Side-chain replacements in a minibinder against a tropinone reductase-like protein

The target was a tropinone reductase-like protein from flowering plants (Mesangiospermae), possibly a single domain of it. Its site combined a helix, several strands and nearby loops, with hydrophobic side chains bordered by charged ones. All structures and binding effects described here were computed, not measured.

Target sequence: MAVDYGSREERWSLAGATALVTGGSKGIGHAMVEELAGFGARVHTCSRNAAELEECRRRWEEKNLQVTVSVCDVSIRGSREKLMETVRETFNGKLDILVNNAGQLLFKPTAECTAEEYSNLMTTNLESSFHLSQLARPLLIHASIAGGGSIINMSSIGGSIGFAGSVIYAITKGAMNQLTRSLATEWAPDKIRVNGIAPGFVTTDMIKDGLNS

Starting binder, 71 residues: SELRIILHIGLLVLRMRARGLPDEFKEGIDALEREANAHDEDTSDDEVKKIMKKAEKLMDKIEAEAAKQAQ

In silico complex, binder last:
Amino acid sequence: MAVDYGSREERWSLAGATALVTGGSKGIGHAMVEELAGFGARVHTCSRNAAELEECRRRWEEKNLQVTVSVCDVSIRGSREKLMETVRETFNGKLDILVNNAGQLLFKPTAECTAEEYSNLMTTNLESSFHLSQLARPLLIHASIAGGGSIINMSSIGGSIGFAGSVIYAITKGAMNQLTRSLATEWAPDKIRVNGIAPGFVTTDMIKDGLNS
Amino acid sequence: SELRIILHIGLLVLRMRARGLPDEFKEGIDALEREANAHDEDTSDDEVKKIMKKAEKLMDKIEAEAAKQAQ
């Protein structure tokens, strides 16, 4: 690959940077943890599943990746507060990168969605990211690496899967996109950058499918 | 492939390396970021790779400028 970060490791390094990735025990969050740590950052991550998280911690230790973990259900306000206190202590008051990745899918016809399911998705997928961004701001404005603090909002984990009946999830994703745009504007004077990443590839790319057949 | 993740991490690295350099380098990084964001849901791996090549060229310019300032 023309851009091979591995062959230019010192050149392409986040050494000295600190990061929090929510929902890092599976999927895209797990990939974010491994890539950030592989570029040399110290990473803290969390998830609800203690056993899964401990297995990840062991594997990351075996790979000599600098990752610390704690159990956190981001749908619970008190748990979010405890998470950020742990991050503040672990990184000595400095956070360079926040990745808001924790979230849930709900695949269900709109007519069958309950008020409780609506509330749970809104809290997990949207409120958690909003609140963690608020809590992280004091740490992000003190980012010690050049360029200031950065927030990365993961926006469309399920967007490449064609399905009807994902309306609540889609609403939370749209709201996350607006959160990204609004905070990027509001926090630019504080040198905090806010960006979204959709997990991005074209699964129905006909060129790639043709090459495999 | 998680090329979009790698691209955004590379942009963060560029911002770290551009500290203390003229604002045109920050403006260059901002332009790449806008390009990456313009295709966030539909960007093919080939398009991501094109942006990554631009990021590598910008790194070359950043390194050259940093070397001049160290003289």

The binder's first helix lay against target residues including Trp12, Leu14, Met32 and Phe39. Its second helix met the target's Asn195, and its third met Arg11. Each mutant was made from, and compared with, the best design so far, called the working design.

1. The replacements E2R and G10M, both in the first helix, were predicted to improve binding greatly. Binder Glu2 had no steady partner, whereas Arg2 touched target Ala31 and formed salt bridges with Glu34 and Glu35. Binder Met10 rested against target Trp12, which glycine had only grazed, and the pose shifted. Removing an acid beside acidic residues and adding hydrophobic surface could both have helped. This mutant became the working design.

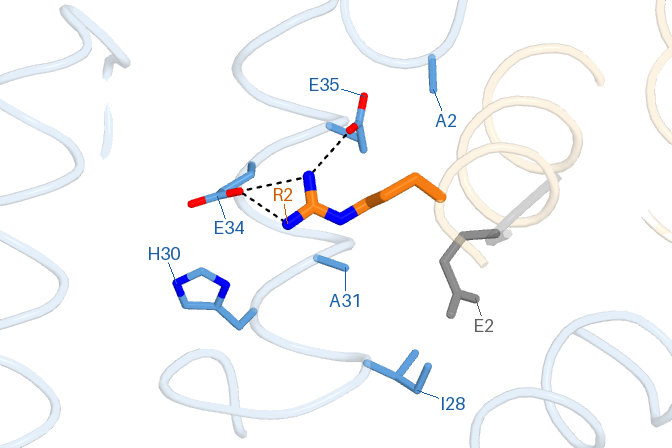
E2R near target Ala31, Glu34 and Glu35, with the old side chain gray, the new one orange and target residues blue. In every panel, a dashed line is a polar contact in that particular model; some don't hold up in repeat predictions, and the text doesn't count them.

2. A mutant with R4E and M10A in the same helix scored below the working design and was dropped. Binder Arg4 had leaned on target Phe201, while Glu4 only brushed Ala198, Pro199 and Gly200. Binder Ala10 still reached target Trp12. Both side chains were shorter, so either might have given up useful packing.

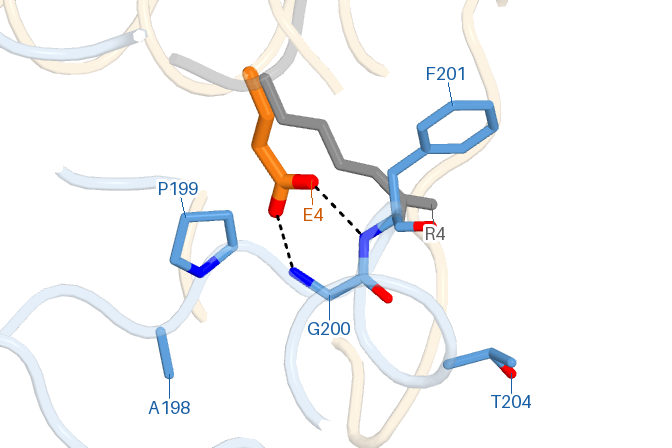
R4E beside target Ala198, Pro199, Gly200 and Phe201.

3. Together, I9Y and A38T were predicted to impair binding severely. In the first helix, Ile9 had nestled among target Leu14, Glu35, Leu36 and Phe39. Tyrosine lost Leu14, reached Ile152 and hydrogen-bonded to the Met32 backbone. Binder loop position 38 had no steady contact either way, so the likelier cause was a bulky, partly polar ring fitting this pocket poorly.

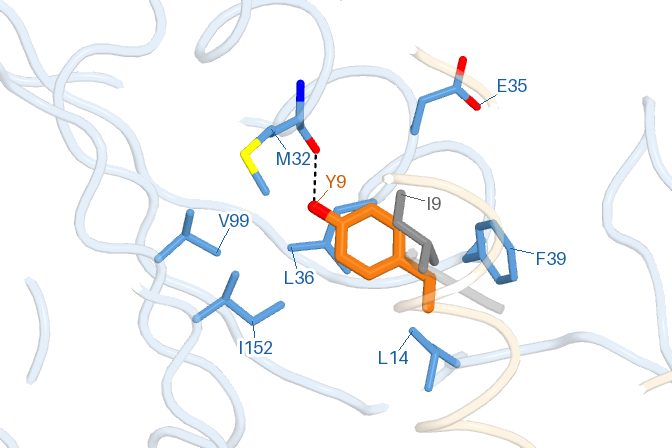
I9Y among target Leu14, Met32, Glu35, Leu36, Phe39 and Ile152.

4. Pairing I5A with E56I gave a mutant that scored far below the working design. Binder Ile5 had covered target Ala31, Met32 and Glu35, but alanine scarcely reached Met32. In the third helix, Ile56 touched target Tyr5, giving up glutamate's salt bridge to Arg11 and hydrogen bond to Trp12. The costs of lost packing and lost polar bonds could not be separated.

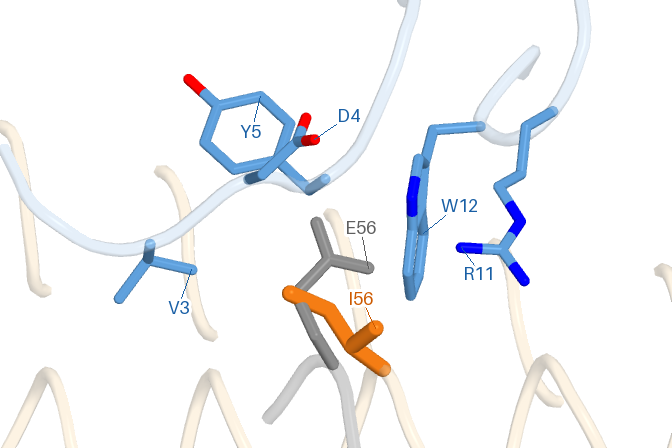
E56I near target Tyr5, Arg11 and Trp12.

5. On its own, L12I scored above the working design and was carried forward. This first-helix position kept its contact with target Ile97 and added Ser150, both on strands. Isoleucine matches leucine in size but branches closer to the backbone, which suggested a gain from shape.

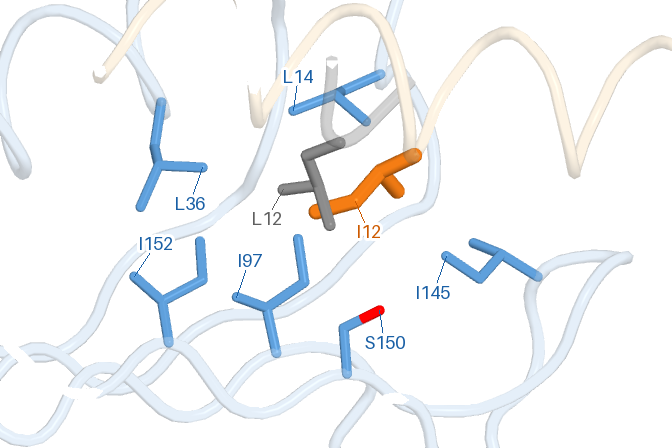
L12I beside target Ile97 and Ser150.

6. The loop replacement H39L left predicted binding about the same and was not kept. Neither histidine nor leucine held a steady target contact in this comparison, so the added hydrophobicity apparently had nothing to act on.

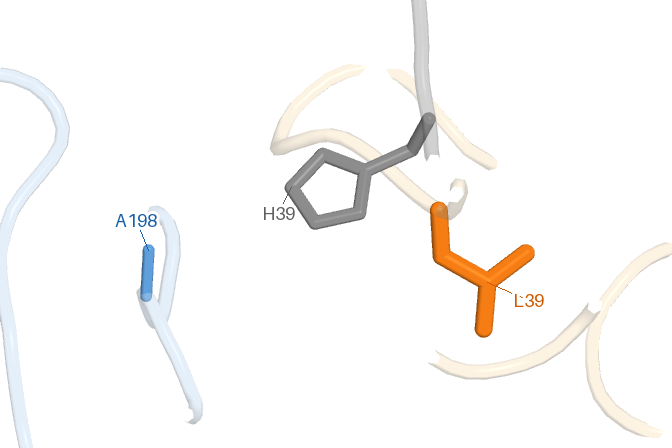
H39L with target Ala198.

7. With I6L and L14Y in the first helix, the mutant scored far below the working design. Binder Ile6 had touched target Glu35 and Phe39, and binder Leu14 had touched target Trp12. The mutant could not be placed reliably on the target, so there were no new contacts to explain the drop or assign it to one replacement.

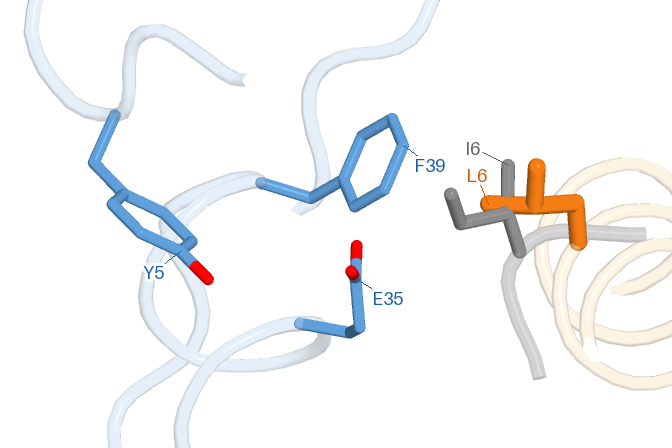
I6L near target Tyr5, Glu35 and Phe39.

8. The combination of I9K and E63D was predicted to impair binding greatly. Binder Lys9 stayed against target Leu14, Glu35 and Phe39 but lost Leu36, and neighbouring first-helix contacts fell away. On the third helix, Asp63 preserved the salt bridge to target Arg11. Placing a charge among hydrophobic side chains seemed the more probable cost.

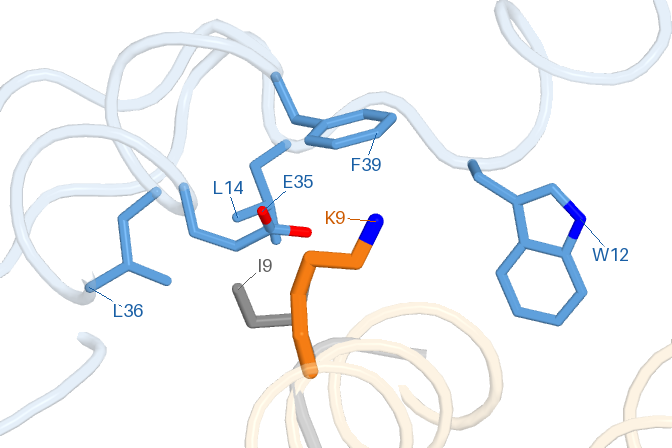
I9K among target Leu14, Glu35, Leu36 and Phe39.

9. Made together, R15N and R19E were predicted to improve binding. Binder Arg15, late in the first helix, had sat near the like charge of target Arg193. Asn15 instead hydrogen-bonded to that arginine and to the Gly147 backbone. In the following binder loop, Glu19 kept the contact with target Ala146, added Gly147 and formed a salt bridge with Lys191. The pair plausibly suited this positive patch better than two arginines had, and both entered the working design.

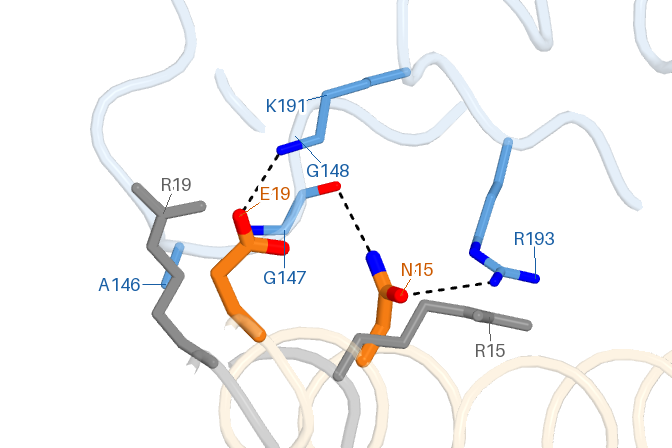
R15N and R19E near target Ala146, Gly147, Lys191 and Arg193.

10. The mutant carrying I5F and I12D scored below the working design. Binder Phe5 left target Ala31 and reached Leu36, Val99, Ile152 and Ile197. Binder Asp12 gave up target Ile97 for a hydrogen bond to Ser150 and a salt bridge to Arg193. The pose shifted, and the new contacts apparently did not repay the cost of accommodating a ring, putting a charge beside hydrophobic residues, or both.

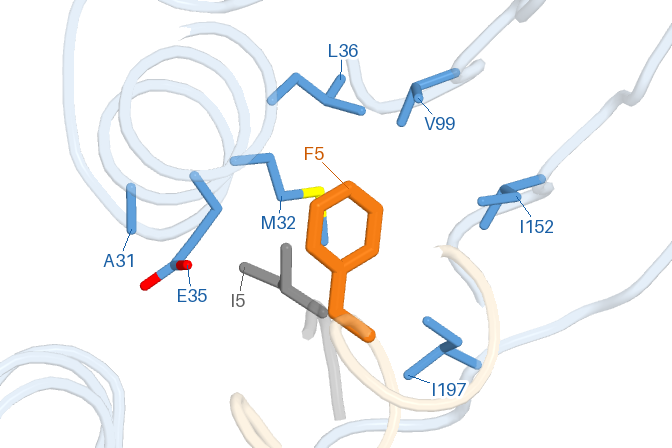
I5F among target Ala31, Met32, Leu36, Val99, Ile152 and Ile197.

11. By itself, I5K was predicted to impair binding. Lysine touched the same target residues as isoleucine, namely Ala31, Met32 and Glu35, but binder Arg2 and Ile6 lost some of their contacts with that helix. A flexible, charged side chain probably seated this end of the binder less well than a branched hydrophobic one.

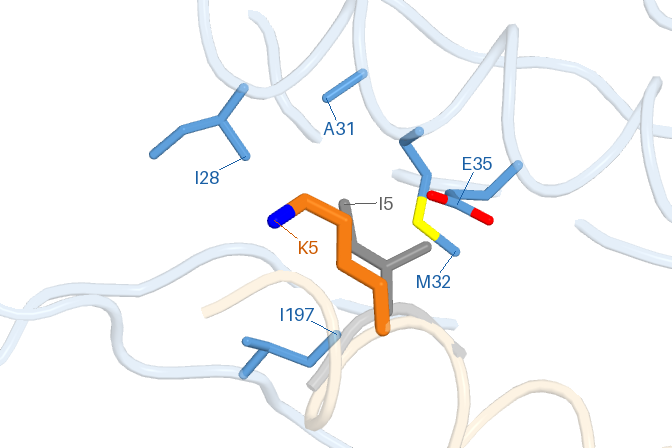
I5K beside target Ala31, Met32 and Glu35.

12. The charge reversal E41R scored about level with the working design and was set aside. Both side chains reached from a binder loop to target Ile157, a nonpolar contact that seemed indifferent to the sign of the charge.

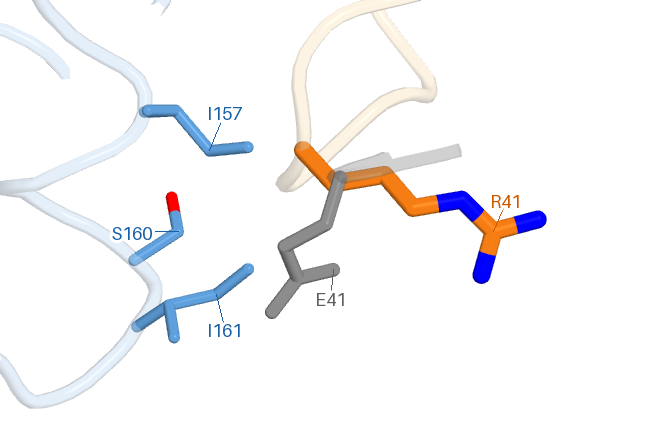
E41R near target Ile157, Ser160 and Ile161.

13. Tried alone, E63D made no appreciable difference to predicted binding and was not retained. The shorter acid still formed a salt bridge with target Arg11. Although the working design had changed since the eighth mutant, this pointed to I9K as the source of that large drop.

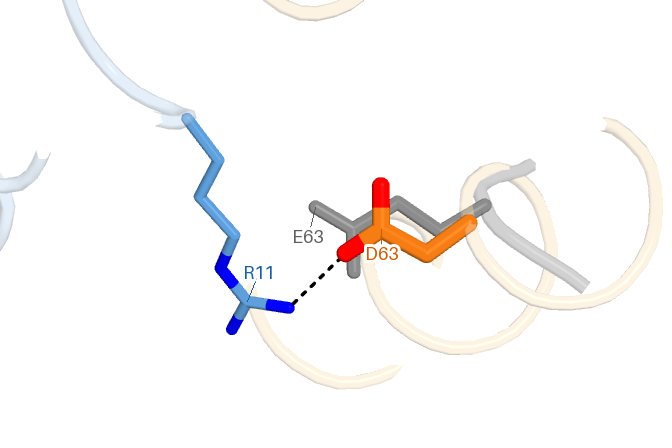
E63D with target Arg11.

14. The R2H mutant scored on a par with the working design, which stayed as it was. Histidine gave up the salt bridges to target Glu34 and Glu35 but touched and hydrogen-bonded to Glu35. A full positive charge at binder position 2 therefore appeared dispensable.

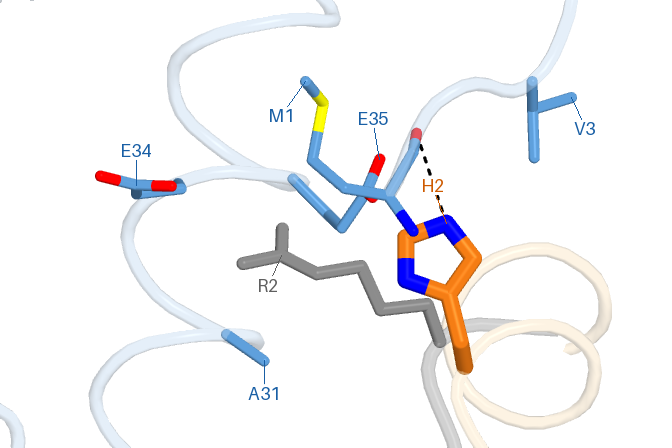
R2H near target Ala31, Glu34 and Glu35.

15. For I9Q with K49I, the prediction was sharply impaired binding. Binder Gln9 kept target Glu35, Leu36 and Phe39 but lost Leu14, while third-helix position 49 had no steady contact before or after. The likely cause was a polar amide in a hydrophobic pocket, in keeping with the tyrosine and lysine mutants.

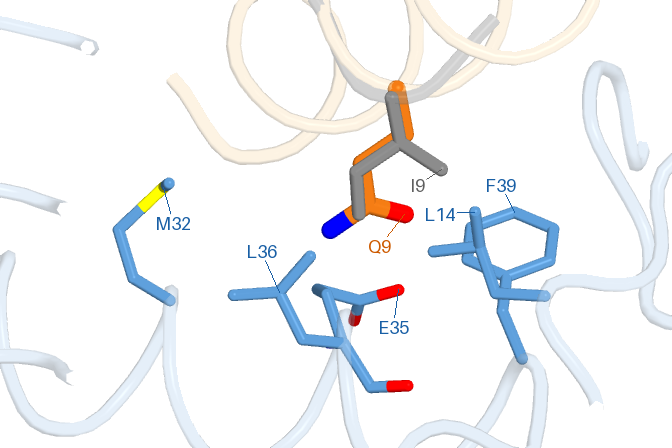
I9Q among target Leu14, Glu35, Leu36 and Phe39.

16. Combining D30Y and E63L left predicted binding essentially unchanged, and neither was adopted. Binder Tyr30, in the second helix, lay against target Arg193, and binder Leu63 against target Arg11, each in place of a salt bridge. Hydrogen bonds from binder Asn15 to target Arg193 and from binder Glu33 to target Asn195 also disappeared. The new packing may have compensated, or these polar links may have contributed little.

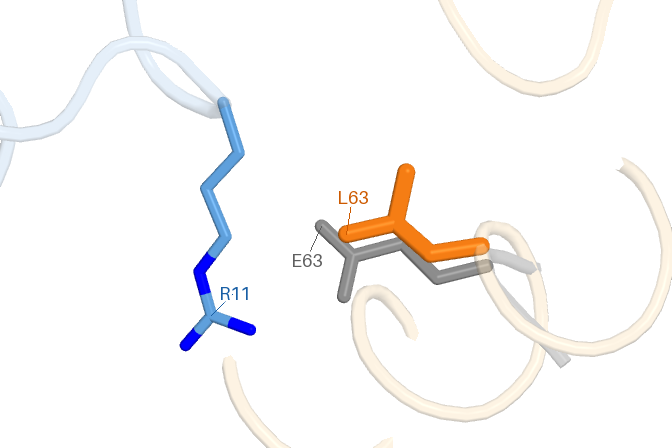
E63L with target Arg11.

17. A mutant bearing R2L and H39N scored about the same as the working design and was not kept. Binder Leu2 touched target Glu35 without any salt bridge. Binder His39 by now rested on target Asn177 and Ala198, and asparagine lost both. With arginine, histidine and leucine all tolerated at position 2, the first mutant's gain may have owed more to removing Glu2 or adding Met10 than to arginine's salt bridges.

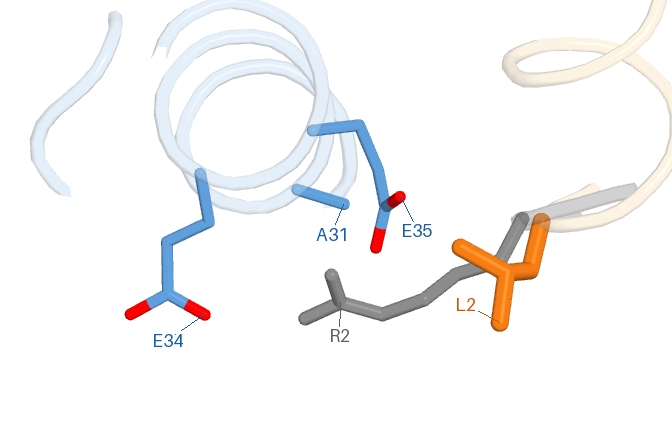
R2L near target Ala31, Glu34 and Glu35.

18. The second-helix replacement E33F was predicted to impair binding. Phenylalanine still touched target Arg193 and Asn195 but lost glutamate's salt bridge to the former and hydrogen bond to the latter. Binder Arg4, Asn15 and Asn37 also lost contacts. Since the sixteenth mutant had tolerated losing that hydrogen bond, the missing charge or the ring's bulk seemed the better explanation.

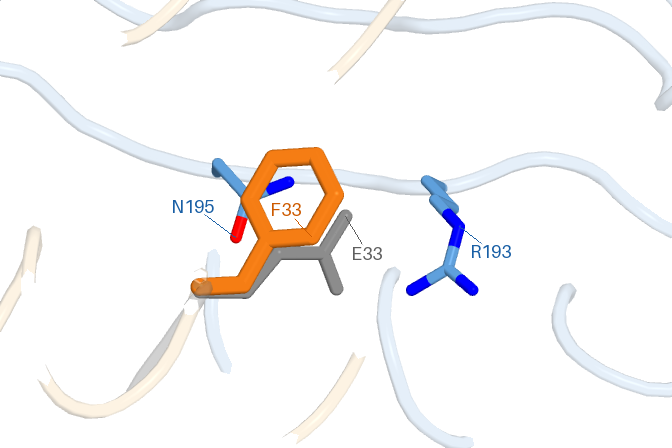
E33F beside target Arg193 and Asn195.

The best design in the series was the ninth mutant, carrying E2R, G10M, L12I, R15N and R19E. It scored far above the start, and its interface was predicted with confidence.

Final binder sequence: SRLRIILHIMLIVLNMRAEGLPDEFKEGIDALEREANAHDEDTSDDEVKKIMKKAEKLMDKIEAEAAKQAQ

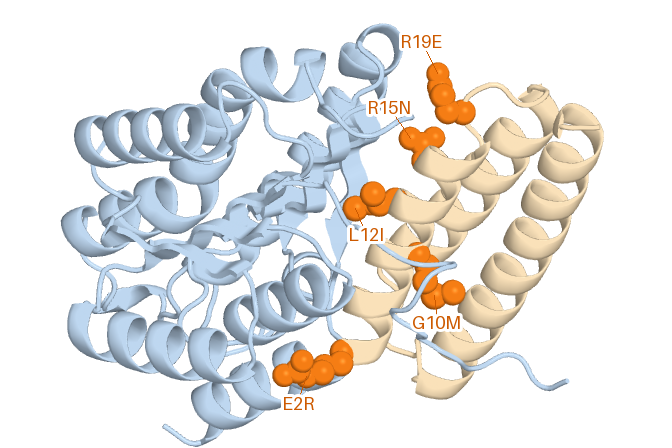
The whole final complex, with the target pale blue, the binder pale orange and side chains that differ from the start as orange spheres.

Overall, the predictions favored a binder whose first helix presented branched hydrophobic side chains: Ile5 against target Ala31 and Met32, Ile9 among target Leu14, Leu36 and Phe39, and Ile12 against target Ile97 and Ser150. Binder Ile6 on target Phe39, and binder Met10 and Leu14 on target Trp12, extended that face, though none was varied alone.

Around this core, they favored neutral polar or acidic groups facing the target's positive charges: binder Asn15 and Glu33 at Arg193, Glu19 at Lys191 and probably Glu56 at Arg11. Binder positions 30, 39, 41 and 63 tolerated the alternatives tried, as did position 2 once its acid was gone. The changes to avoid, judging partly from paired replacements, were polar or charged groups in the hydrophobic core, much smaller or larger side chains at position 5, an aromatic ring at position 33, and the pairs I6L with L14Y and R4E with M10A.